Engineer: The target is a putative Fis-like DNA-binding protein from Gammaproteobacteria: MSPTLNRSQQETQLEPLGHGTLRDHVDRALANYFAHLDGHPVDNVYELVLSEIEPPLLERVLKFTNRNQTKASAILGLNRGTLRKKLKMYGLLT

The starting antibody Fv is: VH: QVQLVQSGAEVKKPGASVKVSCKAFGYSFLHNLYHWVRQAPGQGLEWVGWIYPYEGKTNYAQKFQGRVTMTRDTSISTAYMELSRLRSDDTAVYYCARDNPDSDDELIWGQGTMVTVSS VL: DIQMTQSPSSVSASVGDRVTIACRASESIDSDLNWYQQRPGKAPQLLIYAATSLQSGVPSRFSGSGSGTDFTLTINSLQPEDFATYYCQQKDKIPYTFGGGTKLEIK

Predicted complex (target, then binder):
């Protein structure tokens, strides 16, 4: 089922990949993560999740803007300096 | 309160190696960047490189490529910088600095580690 | 590597004076420039990021200007606590090079 038909024609959420929303995918990934800790300590999960999500977000927006960083920063709602720092951190800015 | 505590002063002979530690207290070790910056006595600041602890990804200034290795131990929230084949002109205070990747306006410095290289 | 040329290397000034410190990059760094203050025996502290934006808690007498290759730190109405060494740093391309520093001394 495609969940893109929610609440009329106003699409303010990310389109699903045919089996769930981004929210659903993150929830499933976290459920699996917590289920397979095998006694390892759990900390810094907030930053862990951000560090997994941000690279694909940034890369897709860069692709969309043909690597125009000014346009990408506007689309992302980030300062250009903040965007560039993240790109360097993740190895997405050569 | 977030802070970075570095290892103590070191005295080394030329040709030796030194490994400086930088322990992060507080949250967010994995997500932050850790820069290493050095300052020779009476001289300016020199960027050595950085590490991103989540992936262990590093970038070094070309001047140090081949002599510097930056690592981390995520279980104790500690970043390391090792410099090999030491020379007298490596004598400096070595700082670590935590750089928040979500903003341009947060940079936390360690207290510095004096490394003295003398024959 | 991007060379950062800072001038003057030192300046003597009195409390209440206006001081201007220049920093020039060997190629455009857009606005990816930080200014730091360092007191003797202490780690550097961030004053200004992105060439013009004040770090939280920094007094408004500090200001930064410029883009591209030419940048300026201005301190209006110097206070006793402002006597320190100031560094610029470009954050555009690795290695993130610093200027040579400007020592600000009380007269």

Analyst: Every structure and binding outcome discussed here is a computational prediction, not a measurement.

Engineer: I'll number each chain sequentially, with H: for heavy, L: for light and no prefix for the target. In CDR-H3, H:D102 forms a salt bridge with K86 while lying near the like-charged E54. True or false: H:D102S would boost predicted affinity.

Analyst: False; predicted affinity drops sharply, and the mutant cannot be placed reliably on the target. The salt bridge probably matters more than any repulsion from E54. The starting design remains the current lead.

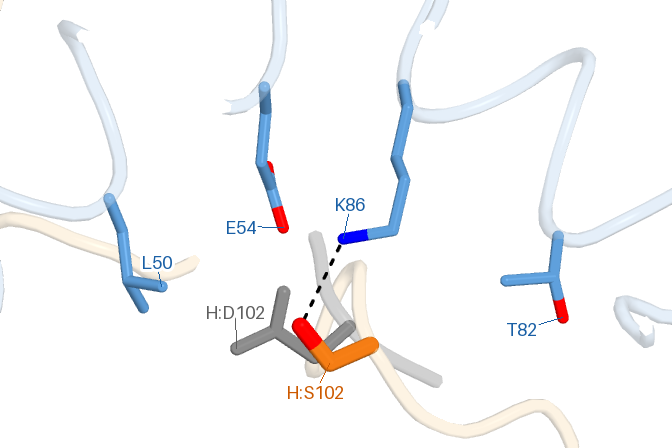
H:D102S near L50, E54, T82 and K86, with the old side chain gray, the new one orange and target residues blue. These views use one predicted model apiece and draw its polar contacts as dashes; the description keeps to bonds found in a majority of the models.

Engineer: H:F29, in CDR-H1, has no consistent contact with the target. Does H:F29K weaken binding?

Analyst: Yes, it is predicted to, and no dependable binding arrangement emerges. Direct contacts don't explain this, though the phenylalanine may support the loop's shape in a way a charged lysine cannot.

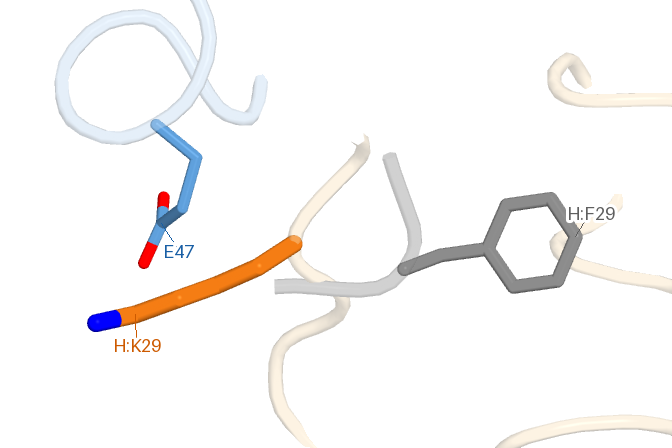
H:F29K laid onto the earlier design's pose, with E47 shown.

Engineer: In CDR-H2, H:Y52 hydrogen-bonds to S51 and rests against M89 and Y90. In which direction does H:Y52F push binding?

Analyst: Nowhere much; predicted binding stays put. The ring still meets M89 and Y90, while the S51 bond goes, as does the contact between H:W50 and M89. The hydroxyl seems dispensable in this setting, but the current lead keeps its tyrosine.

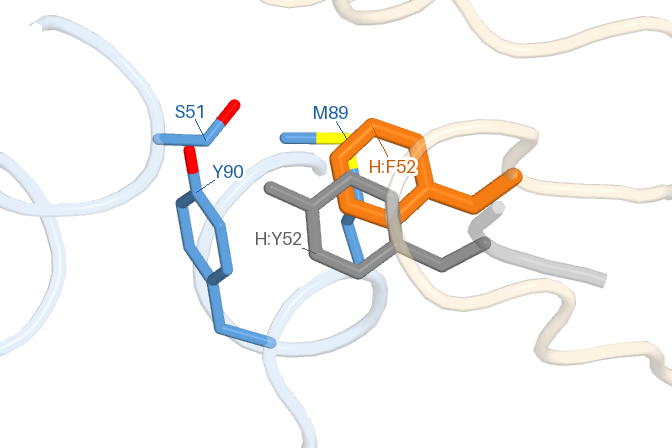
H:Y52F beside S51, M89 and Y90.

Engineer: H:H31, in CDR-H1, lies against E47 and hydrogen-bonds to S51. Would H:H31R make the binder better?

Analyst: Probably, yes. Predicted binding improves, and this mutant becomes the current lead. The arginine forms salt bridges with E47 and E54, lies along E47 and L50, and hydrogen-bonds to Y90. Elsewhere, H:D104 gains a hydrogen bond to T82. A long, positive side chain can reach both glutamates, which likely outweighs its closeness to the positive K86.

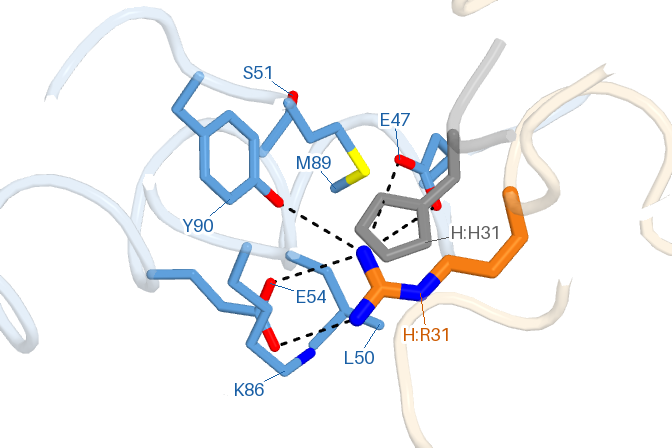
H:H31R among E47, L50, S51, E54, K86, M89 and Y90.

Engineer: With H:R31 in place, H:D102 still pairs with K86 near E54. True or false: H:D102E would raise predicted affinity.

Analyst: False; computed affinity falls a long way. Glutamate keeps both the salt bridge and the proximity to E54, so the contacts don't account for the loss. Given the serine result, this site may need both a negative charge and aspartate's shorter reach.

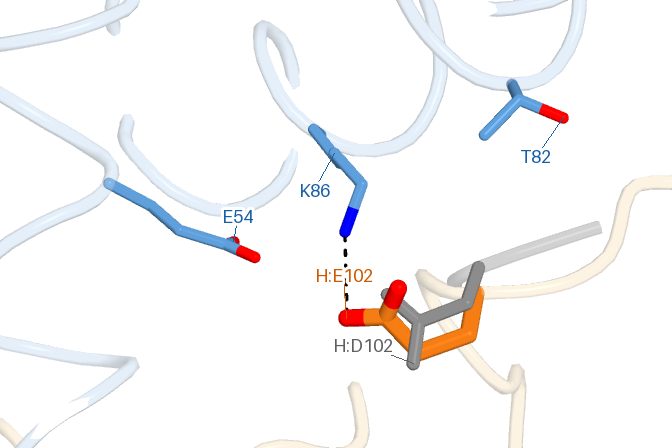
H:D102E with E54, T82 and K86.

Engineer: Next door in CDR-H3, H:P101 touches M89. Does H:P101F weaken binding?

Analyst: No, it is predicted to strengthen it, and it joins H:H31R in the current lead. The phenylalanine nestles among K85, K86, M89 and Y90. H:K57 gains a hydrogen bond to the M89 backbone, and the H:D104 backbone gains one to T82. Meanwhile, H:R31 loses its bond to Y90, H:Y52 comes off Y90, and H:Y54 comes off S51. The larger ring probably compensates by covering more nonpolar surface, including the lysines' hydrocarbon stems.

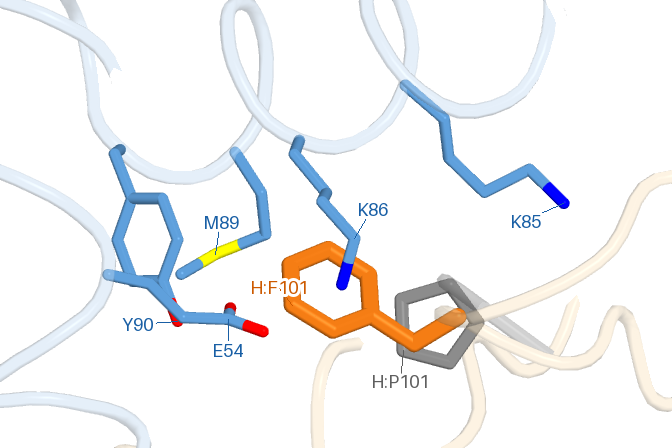
H:P101F amid E54, K85, K86, M89 and Y90.

Engineer: H:Y54, in CDR-H2, now leans on N44, E47 and L48. In which direction does H:Y54S push binding?

Analyst: Upward, by prediction, so the current lead takes this mutation too. Serine gives up N44 and L48 but touches E47 and hydrogen-bonds to it. H:R31 also reaches Y46, and H:Y52 settles against E47. A small hydrogen-bond donor may suit this acidic spot and leave its neighbors room to approach.

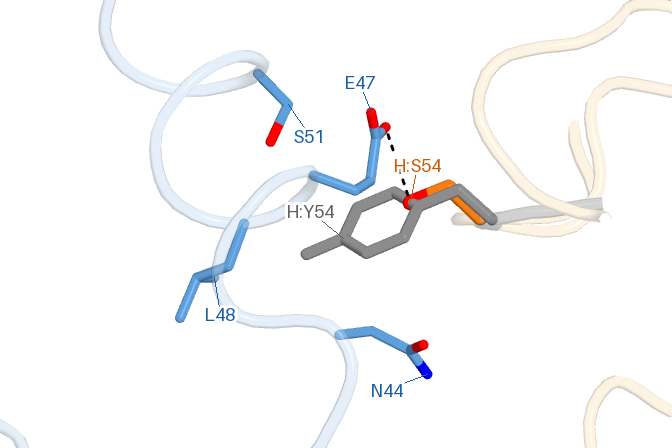
H:Y54S alongside N44, E47, L48 and S51.

Engineer: H:Y52 now hydrogen-bonds to E47 and sits against E47 and M89. Would H:Y52W make the binder better?

Analyst: Probably not; it looks worse in the prediction. Tryptophan contacts M89 and Y90 but abandons E47. Among other shifts, H:L33 gains contact with M89, while H:K57 stops resting on it and H:R31 leaves Y46. The bulkier ring may fit poorly between E47 and M89.

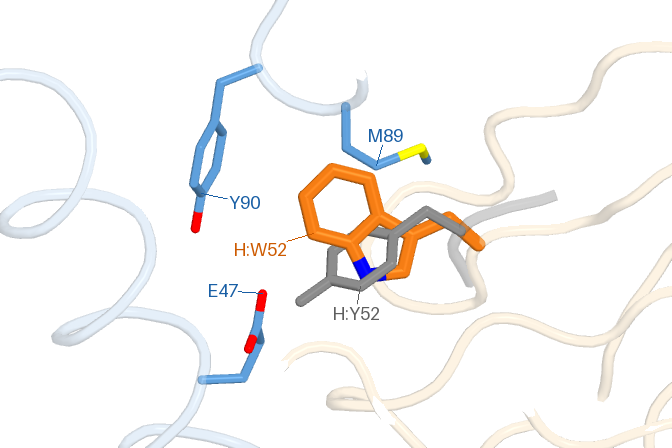
H:Y52W with E47, M89 and Y90.

Engineer: Take that same tyrosine, spanning E47 and M89. True or false: H:Y52L would boost predicted affinity.

Analyst: False; modelled affinity goes down. Leucine only grazes M89. The surroundings shift much as with tryptophan, and H:D99 no longer rests against K85. Since phenylalanine is tolerated in the starting design, the preference seems to be for a flat, six-membered ring.

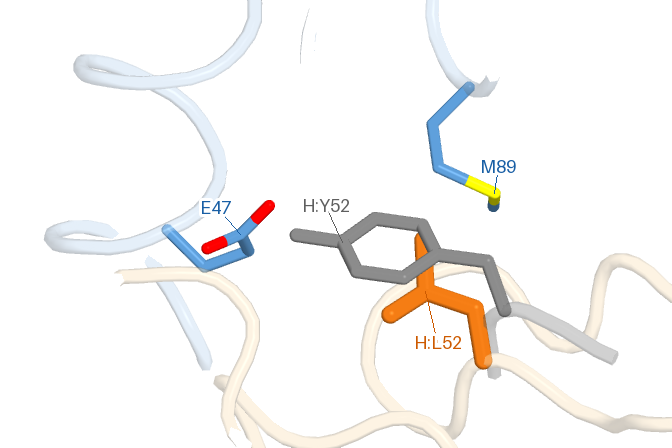
H:Y52L near E47 and M89.

Engineer: H:N100, in CDR-H3, hydrogen-bonds to K85 through its backbone. Does H:N100F weaken binding?

Analyst: No, predicted binding looks unaffected. Phenylalanine makes the same backbone bond, which probably explains why the side chain matters little. The current lead keeps asparagine.

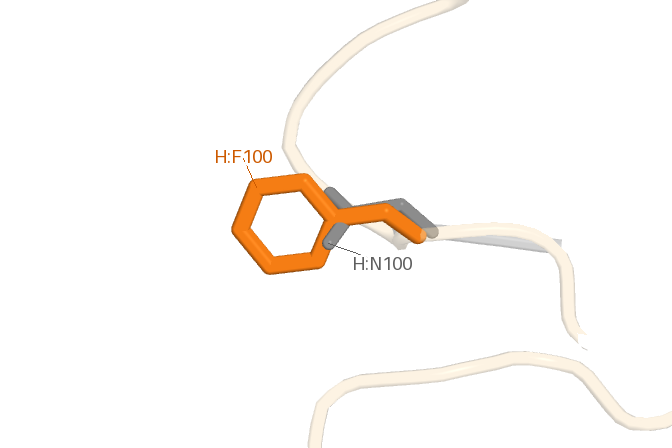
H:N100F, with no target residue near enough to draw.

Engineer: In CDR-H1, H:L33 rests against K85. Which way does H:L33W push binding?

Analyst: Neither way; it is expected to stay about level. Tryptophan touches both K85 and M89, and L:D30 and L:D32 gain contacts with R84, including a salt bridge from L:D30. However, H:L30 and H:R31 no longer press against E47, and H:S54 loses its hydrogen bond there. The gains and losses may cancel, and leucine stays.

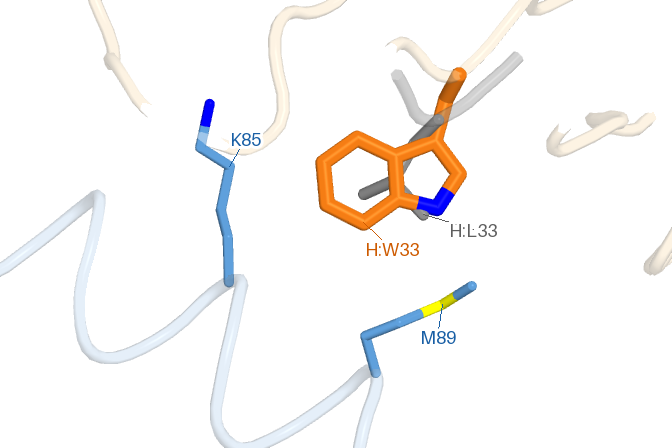
H:L33W beside K85 and M89.

Engineer: Back in CDR-H3, H:F101 contacts K85, K86, M89 and Y90. Would H:F101I improve the binder?

Analyst: Probably not; predicted binding looks much worse. Isoleucine retains only K85, and although H:L33 picks up M89, H:Y52 no longer lies against E47. Proline and isoleucine are both nonpolar, so phenylalanine's advantage likely comes from the reach and broad face of its ring.

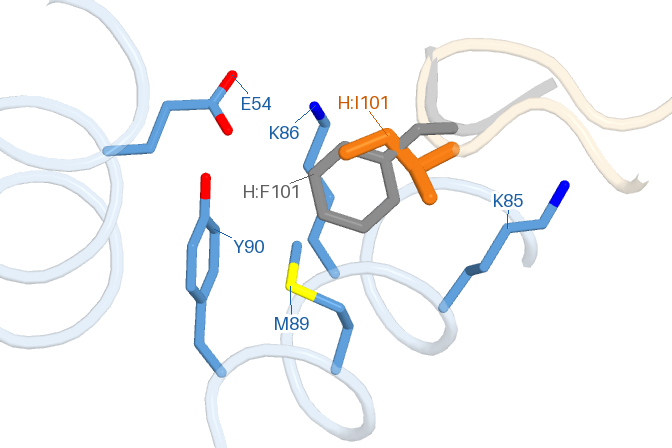
H:F101I among E54, K85, K86, M89 and Y90.

Engineer: In the same loop, the backbone of H:S103 hydrogen-bonds to K85. True or false: H:S103T would increase predicted affinity.

Analyst: False; computed affinity stays roughly level. The backbone bond persists, and the extra methyl group apparently adds little. The current lead retains serine.

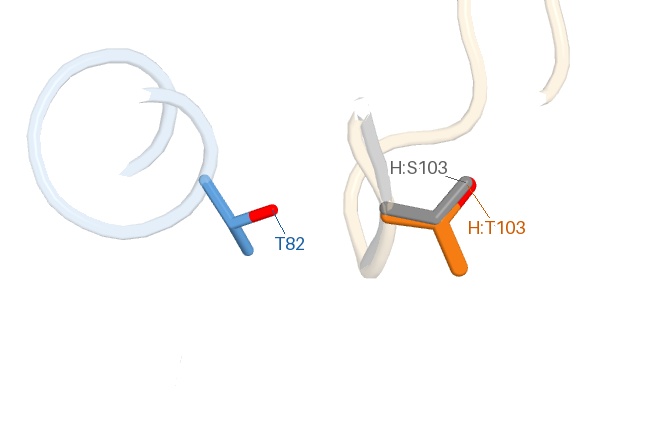
H:S103T next to T82.

Engineer: H:W50, in CDR-H2, lies against M89. Does H:W50P weaken binding?

Analyst: Yes, according to the prediction. Proline makes no lasting target contact, H:L30 loses N44 and E47, and H:Y52 loses its hydrogen bond to E47. Besides removing a large ring from M89, proline may distort the strand that supports the loop.

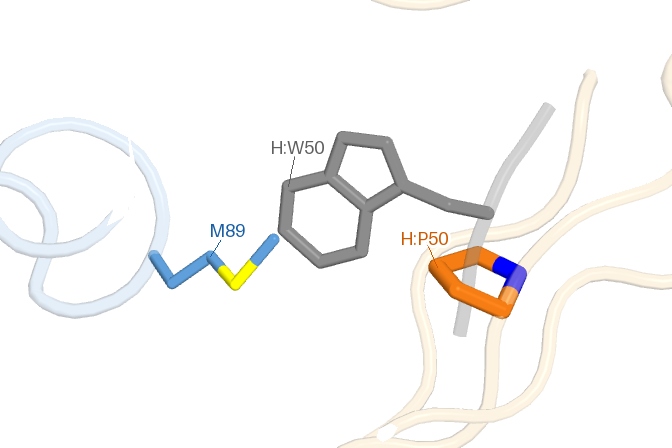
H:W50P with M89.

Engineer: In CDR-L3, L:Y96 hydrogen-bonds to K88. In which direction does L:Y96T push binding?

Analyst: Nowhere noticeable in the prediction, so tyrosine stays. Threonine has no stable contact with the target, but L:I94 comes against K88 and L:D92 gains a salt bridge with R80. These may offset the lost bond, or that bond may contribute little.

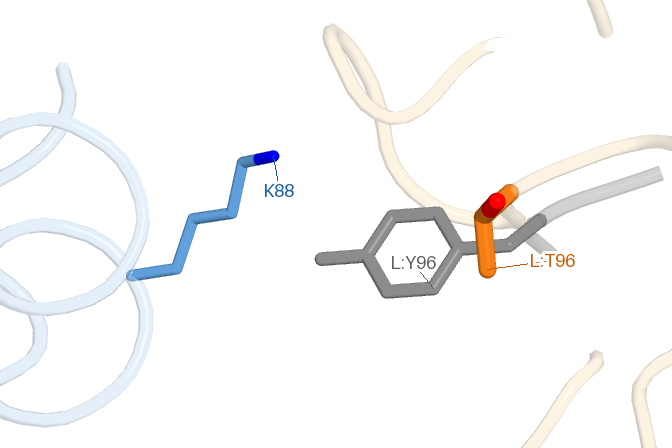
L:Y96T near K88.

Engineer: Which design comes out best overall?

Analyst: The one carrying H:H31R, H:P101F and H:Y54S. It is predicted to bind far better than the start, with a confidently modelled interface. Its sequence is: VH: QVQLVQSGAEVKKPGASVKVSCKAFGYSFLRNLYHWVRQAPGQGLEWVGWIYPSEGKTNYAQKFQGRVTMTRDTSISTAYMELSRLRSDDTAVYYCARDNFDSDDELIWGQGTMVTVSS VL: DIQMTQSPSSVSASVGDRVTIACRASESIDSDLNWYQQRPGKAPQLLIYAATSLQSGVPSRFSGSGSGTDFTLTINSLQPEDFATYYCQQKDKIPYTFGGGTKLEIK

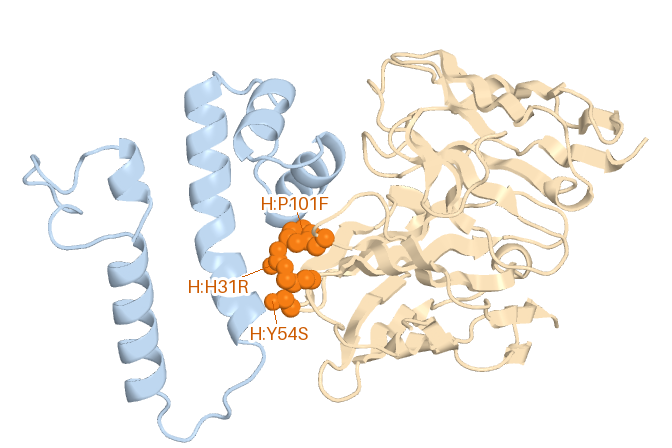
The whole final complex, with the target pale blue, the binder pale orange and side chains that differ from the start as orange spheres.

Engineer: What does this target want from a binder?

Analyst: The predictions favor matching the charges on a mostly helical surface while covering the area around M89 with aromatic rings. Facing the acidic E47 and E54, they favor a long, positive side chain, H:R31, with the small, polar H:S54 also bonding to E47. Around M89, they favor H:F101, H:W50 and a single aromatic ring such as H:Y52.

The basic residues are met by aspartates. H:D102, paired with K86, tolerates neither serine nor glutamate. H:D99 pairs with K85, and L:D30, L:D32 and L:D92 engage the R80 and R84 patch, while H:D104 hydrogen-bonds to T82, though no mutant tests these positions.

The predictions argue against aliphatic replacements for H:F101 or H:Y52, a bulkier ring in place of H:Y52, proline in place of H:W50, and lysine in place of H:F29, even though that residue has no regular target contact. H:L33, H:N100, H:S103 and L:Y96 look more forgiving, each accepting the mutation tried without a clear predicted gain or loss.